Biochemist: The target is a DUF309 domain-containing protein from Hydrogenimonas: MGEACKTFIQLIKKCEYYEAHEVLEDIWFPRRFEKDEEILIIKGFINASVAFELVKKGRMEAAKKAWNVYLKYSPLLENSTSEHLPIYKEIEKLLEQKYEQLFRS

The starting binder is a nanobody, numbered sequentially: QVQLVESGGGLVQAGGSLRLSCTASGRSLSDLRVAWFRQAPGKEREFLATVSARDGRIYYMDSVKGRFTISRDKGKNTVYLQMDSLKPEDTAVYYCTALDPFPPGVEYWGQGTQVTVSS

The two are predicted to dock like this:
């Protein structure tokens, strides 16, 4: 989990949103039927990255739908006891900064 | 419409080998993340192996690593699961599944193929 999250951060900073979603999807897809809080948290992060890629493709309505999935799961960070919470909070801040940059225009 | 069809299941002796195929119609599997899952009677679905879209990154569950091999043949629009050193506990229905990365959340499943490993 931690290494994938570090790679995700680097790719988001490079605006490589397609690659970023794949890094976390590698973890999420095998485990997507688990009702685990961390799996739901990274599902939100995946969809935020997909939203940013859809903005690059000019698909703003689809981008907003994907971002709403991120907003559905981001509240889980408030009460999480995960050992990865520090890096999840770092990702949350990065994604919200990118949202302001991409959706304000 | 994407359809996935699994084949290659059957009855095999312990220690034997079997190759499963997942053939897609309607779309290229190289544009989709593909995985193999299995489900034994009375158990939850178990992830086995996956191959990512485009760059083809592969991941195996530890329980099958070294015995099972996932591969892709773009020319036949087919993903394989080569299963070697089969054990009775590998007896299950094996499913192929695919995930569309864009738009997110669209998943396709095959009907499954039965694998039975006798002791």
């Amino acid at each position: 989990m931690g290494e994938a999250c570090k790679t995700f951060i680097q790719l988001i900073k490079k605006c490589e949103y397609y690659e970023a979603h794949e890094v976390l999807e590698d973890i999420w897809f095998p485990r997507r039927f688990e009702k685990d809080e961390e799996i739901l948290i990274i599902k939100g992060f995946i969809n935020a990255s997909v939203a940013f890629e859809l903005v690059k493709k000019g698909r703003m309505e689809a981008a907003k739908k994907a971002w709403n999935v991120y907003l559905k799961y981001s509240p889980l960070l408030e009460n999480s006891t995960s050992e990865h919470l520090p890096i999840y909070k770092e990702i949350e801040k990065l994604l919200e900064q990118k949202y302001e940059q991409l959706f304000r225009s | 419409q994407v359809q996935l069809v699994e084949s290659g299941g059957g009855l095999v002796q312990a220690g034997g080998s079997l190759r499963l195929s997942c053939t897609a119609s309607g779309r290229s599997l190289s544009d989709l993340r593909v995985a193999w899952f299995r489900q034994a009677p009375g158990k939850e679905r178990e992830f086995l192996a996956t191959v990512s879209a485009r760059d083809g990154r592969i991941y195996y569950m530890d329980s099958v690593k070294g015995r099972f091999t996932i591969s892709r043949d773009k020319g036949k629009n087919t993903v394989y699961l080569q299963m070697d050193s089969l054990k009775p506990e590998d007896t299950a229905v094996y499913y192929c599944t695919a995930l569309d990365p864009f738009p997110p959340g669209v998943e396709y499943w095959g009907q499954g193929t039965q694998v039975t490993v006798s002791s």

How does it sit?

Structural biologist: The structures and outcomes here are all computed, with no lab measurement. In CDR1, Arg33 forms salt bridges with target Glu25 and Asp26. In CDR2, Arg57 pairs with target Glu22 and Asp26, while Asp55 lies near Glu22. In CDR3, Leu99 rests on target Glu25, Trp28 and Phe29, Phe102 on target Tyr18, His21, Val50, Glu53 and Leu54, and Glu107 pairs with target Arg32. Framework residues cover the target loop around Pro30.

Biochemist: How would binding shift with R54L and P101R?

Structural biologist: It is predicted to weaken. Arg54 and Pro101 only graze the target, both near its Tyr18, yet the variant has no reliable pose. Such faint contacts don't explain the loss.

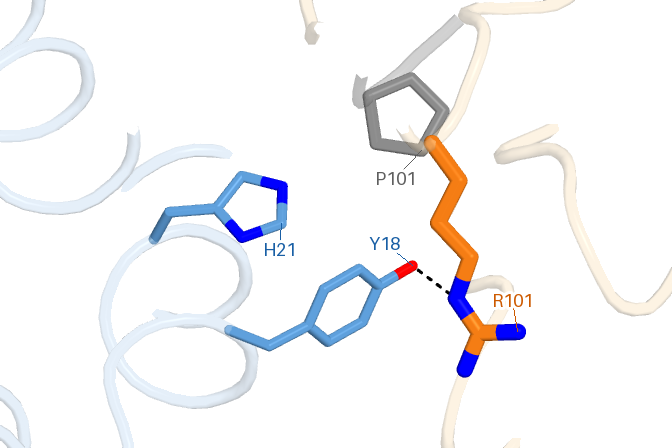
P101R near target Tyr18 and His21, with the old side chain gray, the new one orange and target residues blue. Dashes in these pictures mark polar contacts in a single prediction; the text goes by what most predictions agree on, which may be fewer bonds.

Biochemist: What is expected of L99Y, F102L and E107R?

Structural biologist: Likely impaired binding, with no dependable pose. Two CDR3 packing residues change, and Arg107 would put like charge where glutamate pairs with target Arg32.

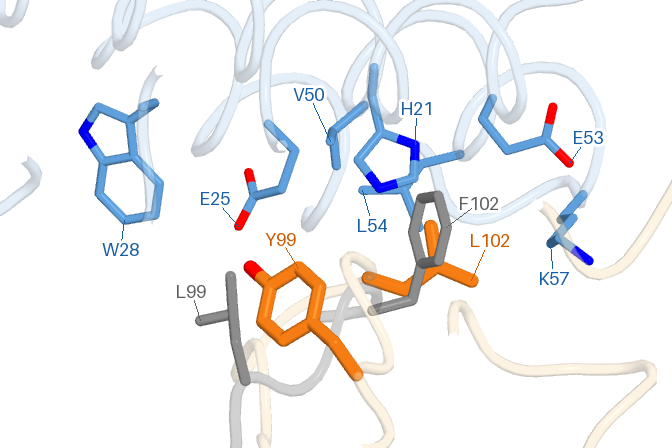
F102L and L99Y with target His21, Glu25, Trp28 and Leu54.

Biochemist: Stronger, weaker or unchanged with R54L, F102M and P104S?

Structural biologist: Predicted weaker, and the placement becomes uncertain. Phe102 and Pro104 both lean on target Val50, and more flexible replacements may loosen that fit.

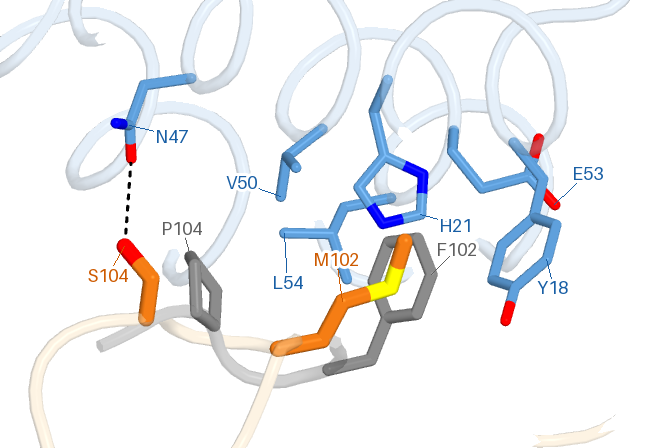
F102M and P104S with target Tyr18, His21 and Val50.

Biochemist: Does binding move with R33G, A35S and S52F?

Structural biologist: Downward, in the prediction, without a trustworthy pose. Glycine cannot make Arg33's salt bridges, serine adds polarity against target Phe29, and phenylalanine adds bulk near target Glu22. Any could contribute.

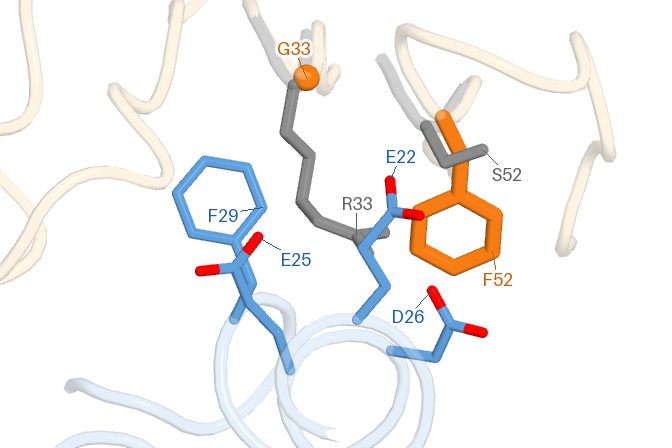
R33G and S52F overlaid on the earlier pose, with target Glu22, Glu25, Asp26 and Phe29.

Biochemist: What would R57Y, F102W and E107Q do?

Structural biologist: Probably weaken binding; no convincing pose emerges. The charges pairing with target Glu22, Asp26 and Arg32 are removed, while the ring at binder position 102 grows.

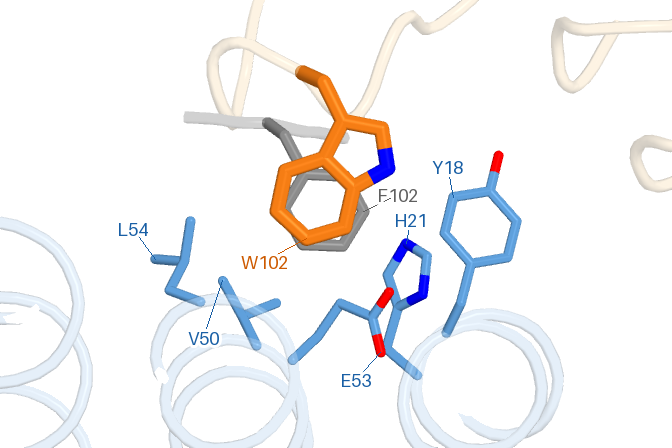
F102W with target Tyr18, His21, Val50 and Leu54.

Biochemist: How do A98S, L99G and F102Y compare with the incumbent?

Structural biologist: Predicted binding is poorer, again without a clear pose. Ala98 has no steady contact, but Gly99 removes the side chain against target Trp28 and Phe29, a plausible cost.

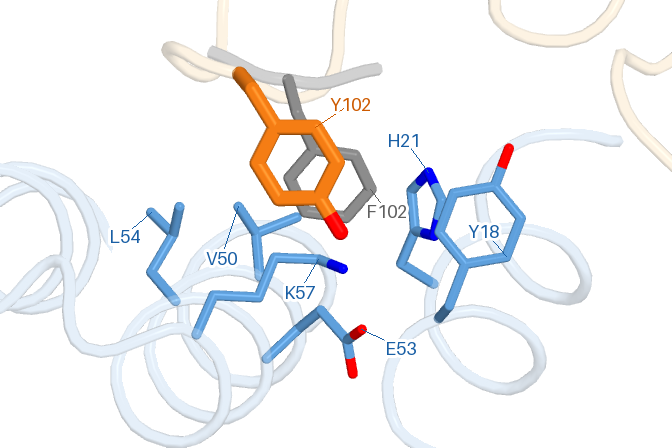
F102Y with target Tyr18, His21, Val50 and Leu54.

Biochemist: Where would you class D55R with L99Y?

Structural biologist: As a much stronger predicted binder, and the new incumbent. Asp55's like charge near target Glu22 disappears; Arg55 packs against target Glu22 and Val23 and hydrogen-bonds to Glu22 through its backbone. Tyr99 keeps leucine's partners with a broader surface. Binder Phe47 and Thr50 also reach target Phe29, though Arg57 loses its salt bridge to target Asp26. Relieved repulsion is a plausible cause, but neither replacement is tested alone.

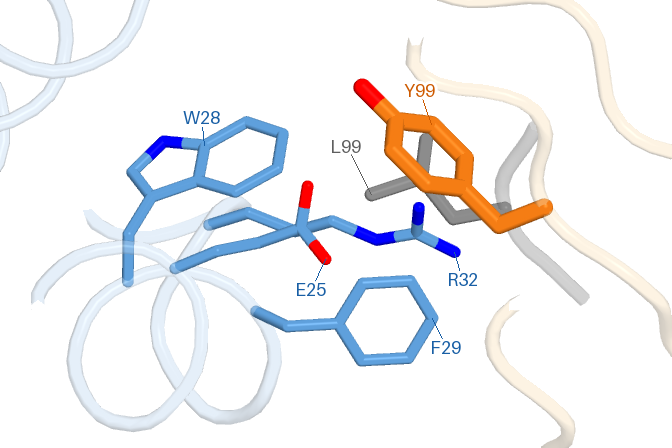
L99Y with target Glu25, Trp28, Phe29 and Arg32.

Biochemist: Is there any shift with R33Y and P104Y?

Structural biologist: A steep predicted fall, with no reliable pose. Pro104 only brushes the target, whereas tyrosine cannot replace Arg33's salt bridges to target Glu25 and Asp26, making that the likelier cause.

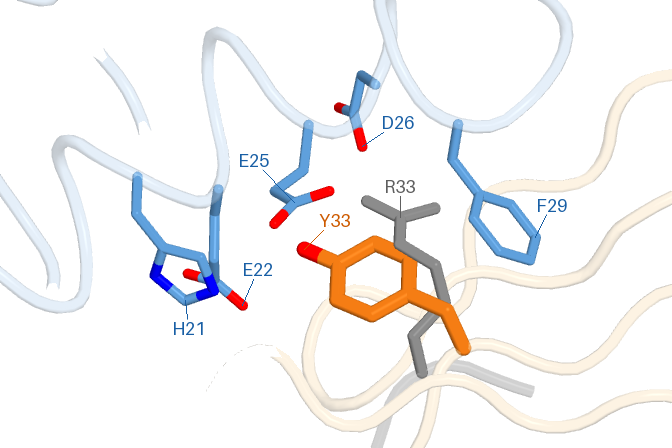
R33Y with target Glu25, Asp26 and Phe29.

Biochemist: How would binding respond to A53T, R55K and F102L?

Structural biologist: It is expected to weaken greatly. Thr53 adds a hydrogen bond to target Glu22, but Lys55 loses arginine's hold on target Glu22 and Val23, and Leu102 keeps only target Tyr18. Binder Arg54 also loses its bonds to target Glu19 and Glu22. Positive charge alone seems insufficient here.

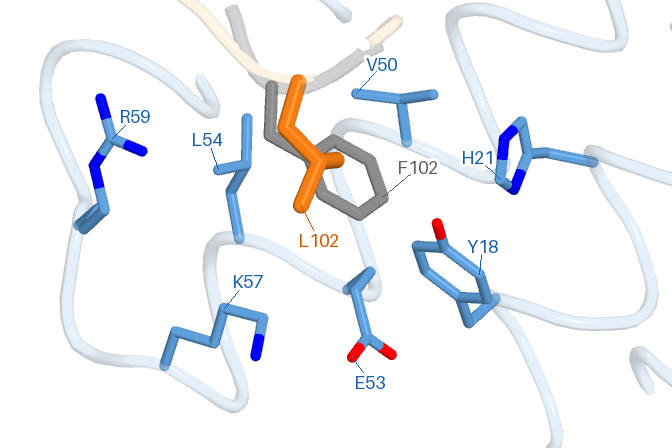
F102L with target Tyr18, His21, Val50 and Leu54.

Biochemist: What is the forecast for R55H and Y59H?

Structural biologist: Likely worse than the incumbent. His55 hydrogen-bonds to target Glu22 but leaves Val23, and His59 trades target Pro30 for Asp26. Binder Phe47 and Thr50 leave target Phe29, which may outweigh the new polar contacts.

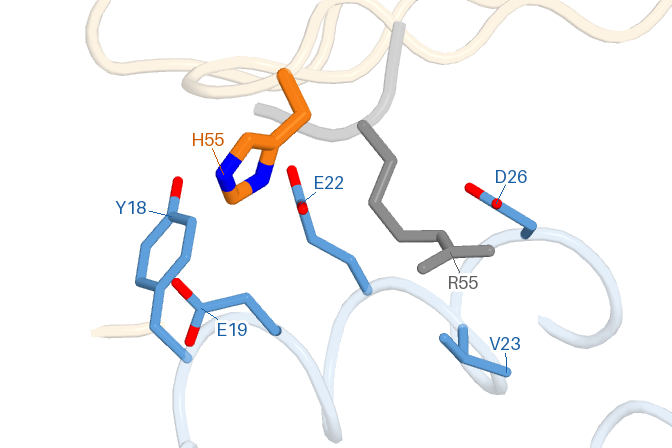
R55H with target Tyr18, Glu19, Glu22 and Val23.

Biochemist: Stronger, weaker or unchanged with S52M, Y99H and F102I?

Structural biologist: Predicted far weaker, with the pose unresolved. His99 offers target Trp28 and Phe29 a smaller, more polar ring, Ile102 changes the shape against target Val50 and Leu54, and Met52 adds bulk near target Glu22. Their effects can't be separated.

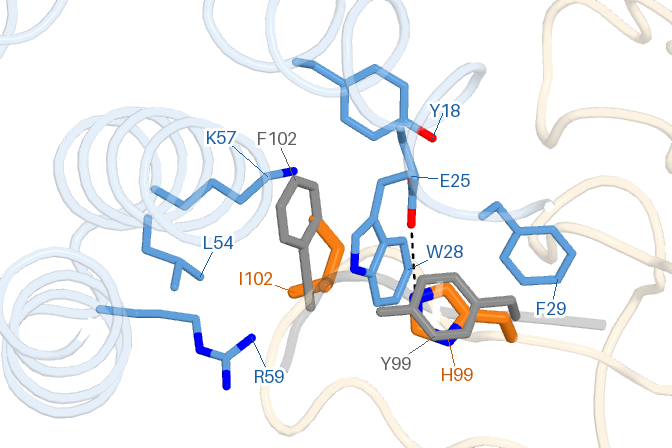
F102I and Y99H with target Tyr18, Trp28, Phe29 and Leu54.

Biochemist: Which way does binding go with R33N, R54Q and R55L?

Structural biologist: Sharply down, by prediction, with no credible pose. Three positive charges facing target Glu19, Glu22, Glu25 and Asp26 vanish, probably leaving that acidic surface poorly matched.

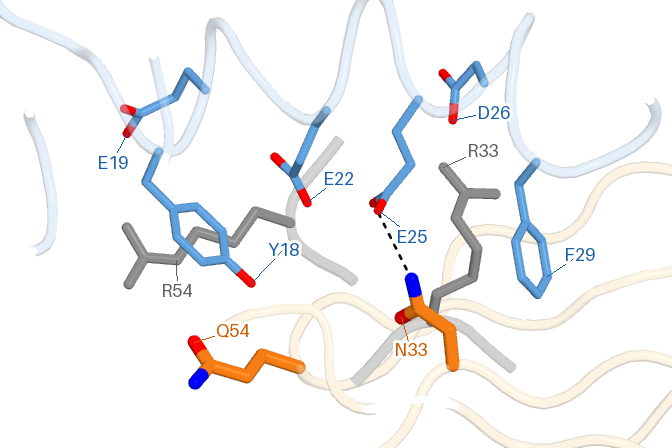
R33N and R54Q with target Glu19, Glu22, Glu25 and Asp26.

Biochemist: What would R54Y and Y59T do?

Structural biologist: Likely weaken binding. Tyr54 still packs on target Tyr18, and Arg55 takes over the salt bridge to target Glu19. But the short Thr59 hardly reaches target Pro30, and Phe47 and Thr50 again leave target Phe29. Reduced packing may be responsible.

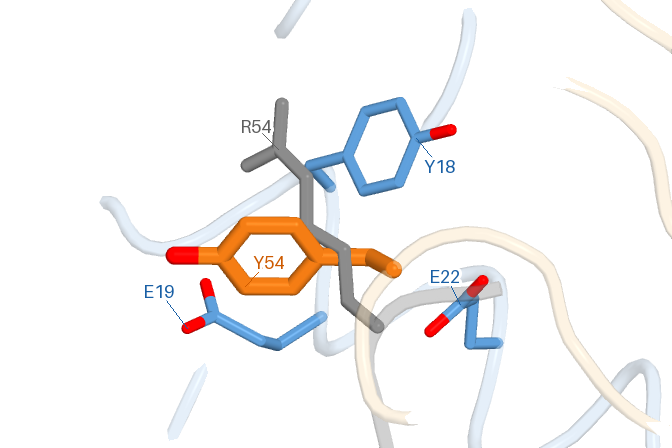
R54Y with target Tyr18, Glu19 and Glu22.

Biochemist: How do R57T and P101A compare with the incumbent?

Structural biologist: Predicted binding improves, and both are carried forward. Arg57 merely packs against target Asp26; Thr57 also hydrogen-bonds to it. Ala101 touches target His21 more lightly than proline does. The new bond may help, as may a less constrained CDR3.

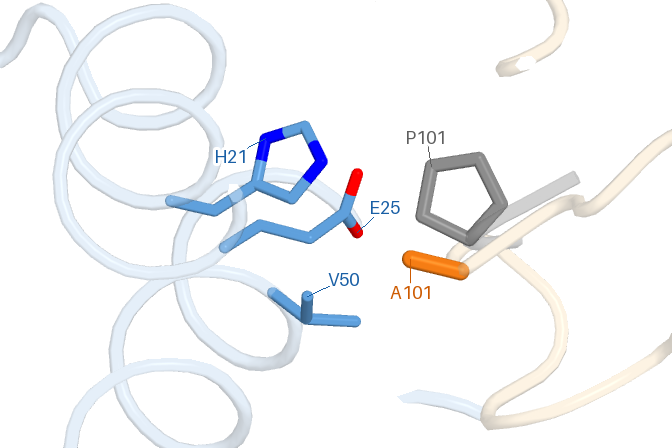
P101A with target His21, Glu25 and Val50.

Biochemist: Where would you class I58T with F102L?

Structural biologist: About unchanged in the prediction, so the incumbent stays. Binder position 58 has no steady contact either way. Leu102 gives up target His21 and a backbone hydrogen bond to target Arg59, but keeps the other packing and adds target Lys57. Ala101 settles against His21, perhaps compensating.

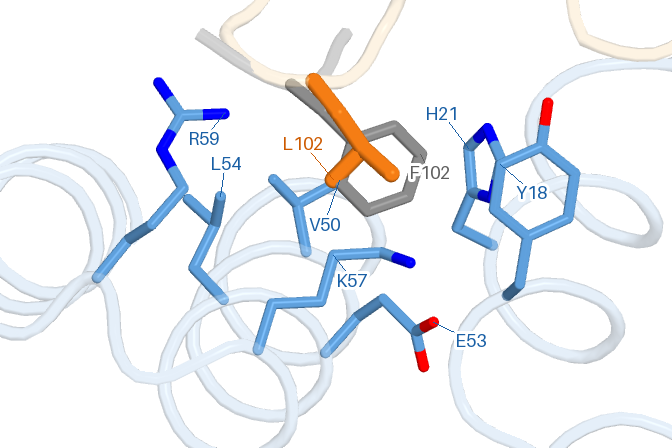
F102L with target Tyr18, His21, Val50 and Lys57.

Biochemist: Is there any shift with T50N and F102N?

Structural biologist: Essentially none is predicted, and neither is kept. Asn50 still rests on target Phe29, while Asn102 loses nearly all the ring's packing. New contacts from Arg33 and Arg55 to the acidic helix may offset that, although Thr57 loses its hydrogen bond.

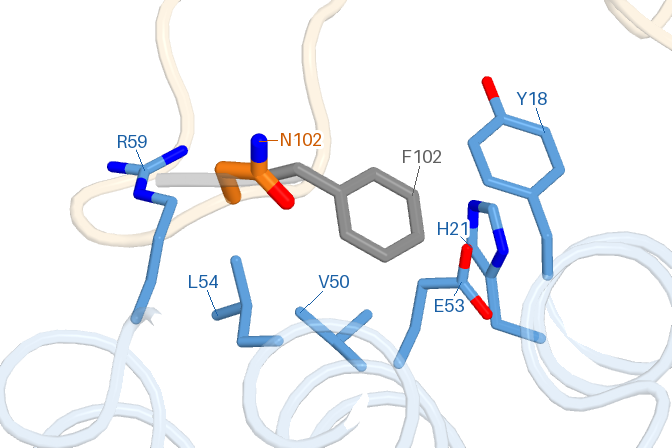
F102N with target Val50, Leu54 and Arg59.

Biochemist: How would binding respond to F102L, P103N and P104G?

Structural biologist: It is expected to strengthen, making this the incumbent. Leu102 trades target His21 for Lys57 and keeps the backbone bond to target Arg59. Asn103, like proline, only grazes Arg59, and Gly104 loses contact with target Ala66. Ala101 gains target His21, and Arg55 gains target Glu19. Removing two prolines may let the loop settle, but no replacement earns sole credit.

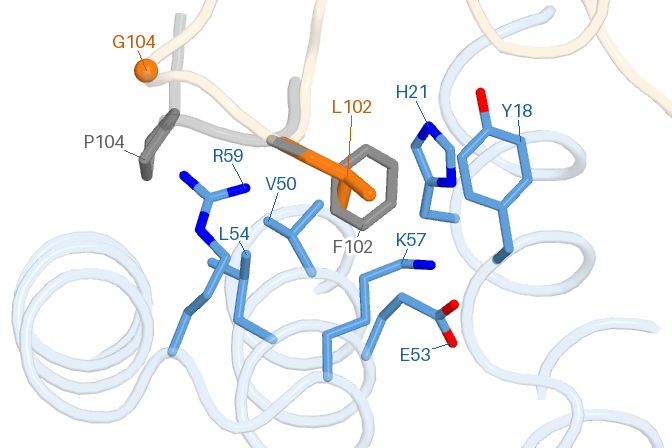
F102L and P104G with target Tyr18, Val50, Lys57 and Arg59.

Biochemist: Which design is best overall?

Structural biologist: That one, with a confidently modelled interface and predicted binding far above the start. It carries D55R, R57T, L99Y, P101A, F102L, P103N and P104G: QVQLVESGGGLVQAGGSLRLSCTASGRSLSDLRVAWFRQAPGKEREFLATVSARRGTIYYMDSVKGRFTISRDKGKNTVYLQMDSLKPEDTAVYYCTAYDALNGGVEYWGQGTQVTVSS

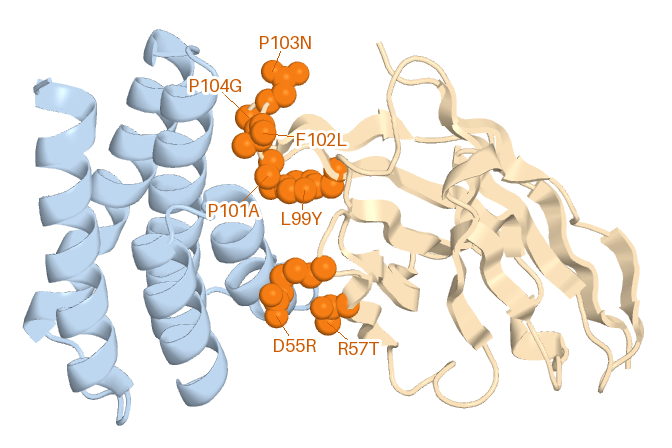
The final complex, target pale blue and binder pale orange, with side chains that differ from the start as orange spheres.

Biochemist: What does this target want from a binder?

Structural biologist: The predictions favor arginines at binder positions 33, 54 and 55, facing the acidic helix from target Glu19 to Asp26. CDR2 backbone hydrogen bonds hold target Glu22, a small hydroxyl side chain at 57 suits target Asp26, and Glu107 matches target Arg32.

They also favor covering target Trp28, Phe29 and Pro30 with the binder's aromatic Tyr99, Phe47 and Tyr59. Leucine or phenylalanine at 102 fits against target Tyr18, Val50 and Leu54, though one variant tolerates asparagine. The best design replaces the neighboring prolines with alanine, asparagine and glycine.

They argue against negative charge beside target Glu22, removing those three arginines or Glu107, and shrinking binder residues 59 or 99. Since every variant combines replacements, each preference remains an inference.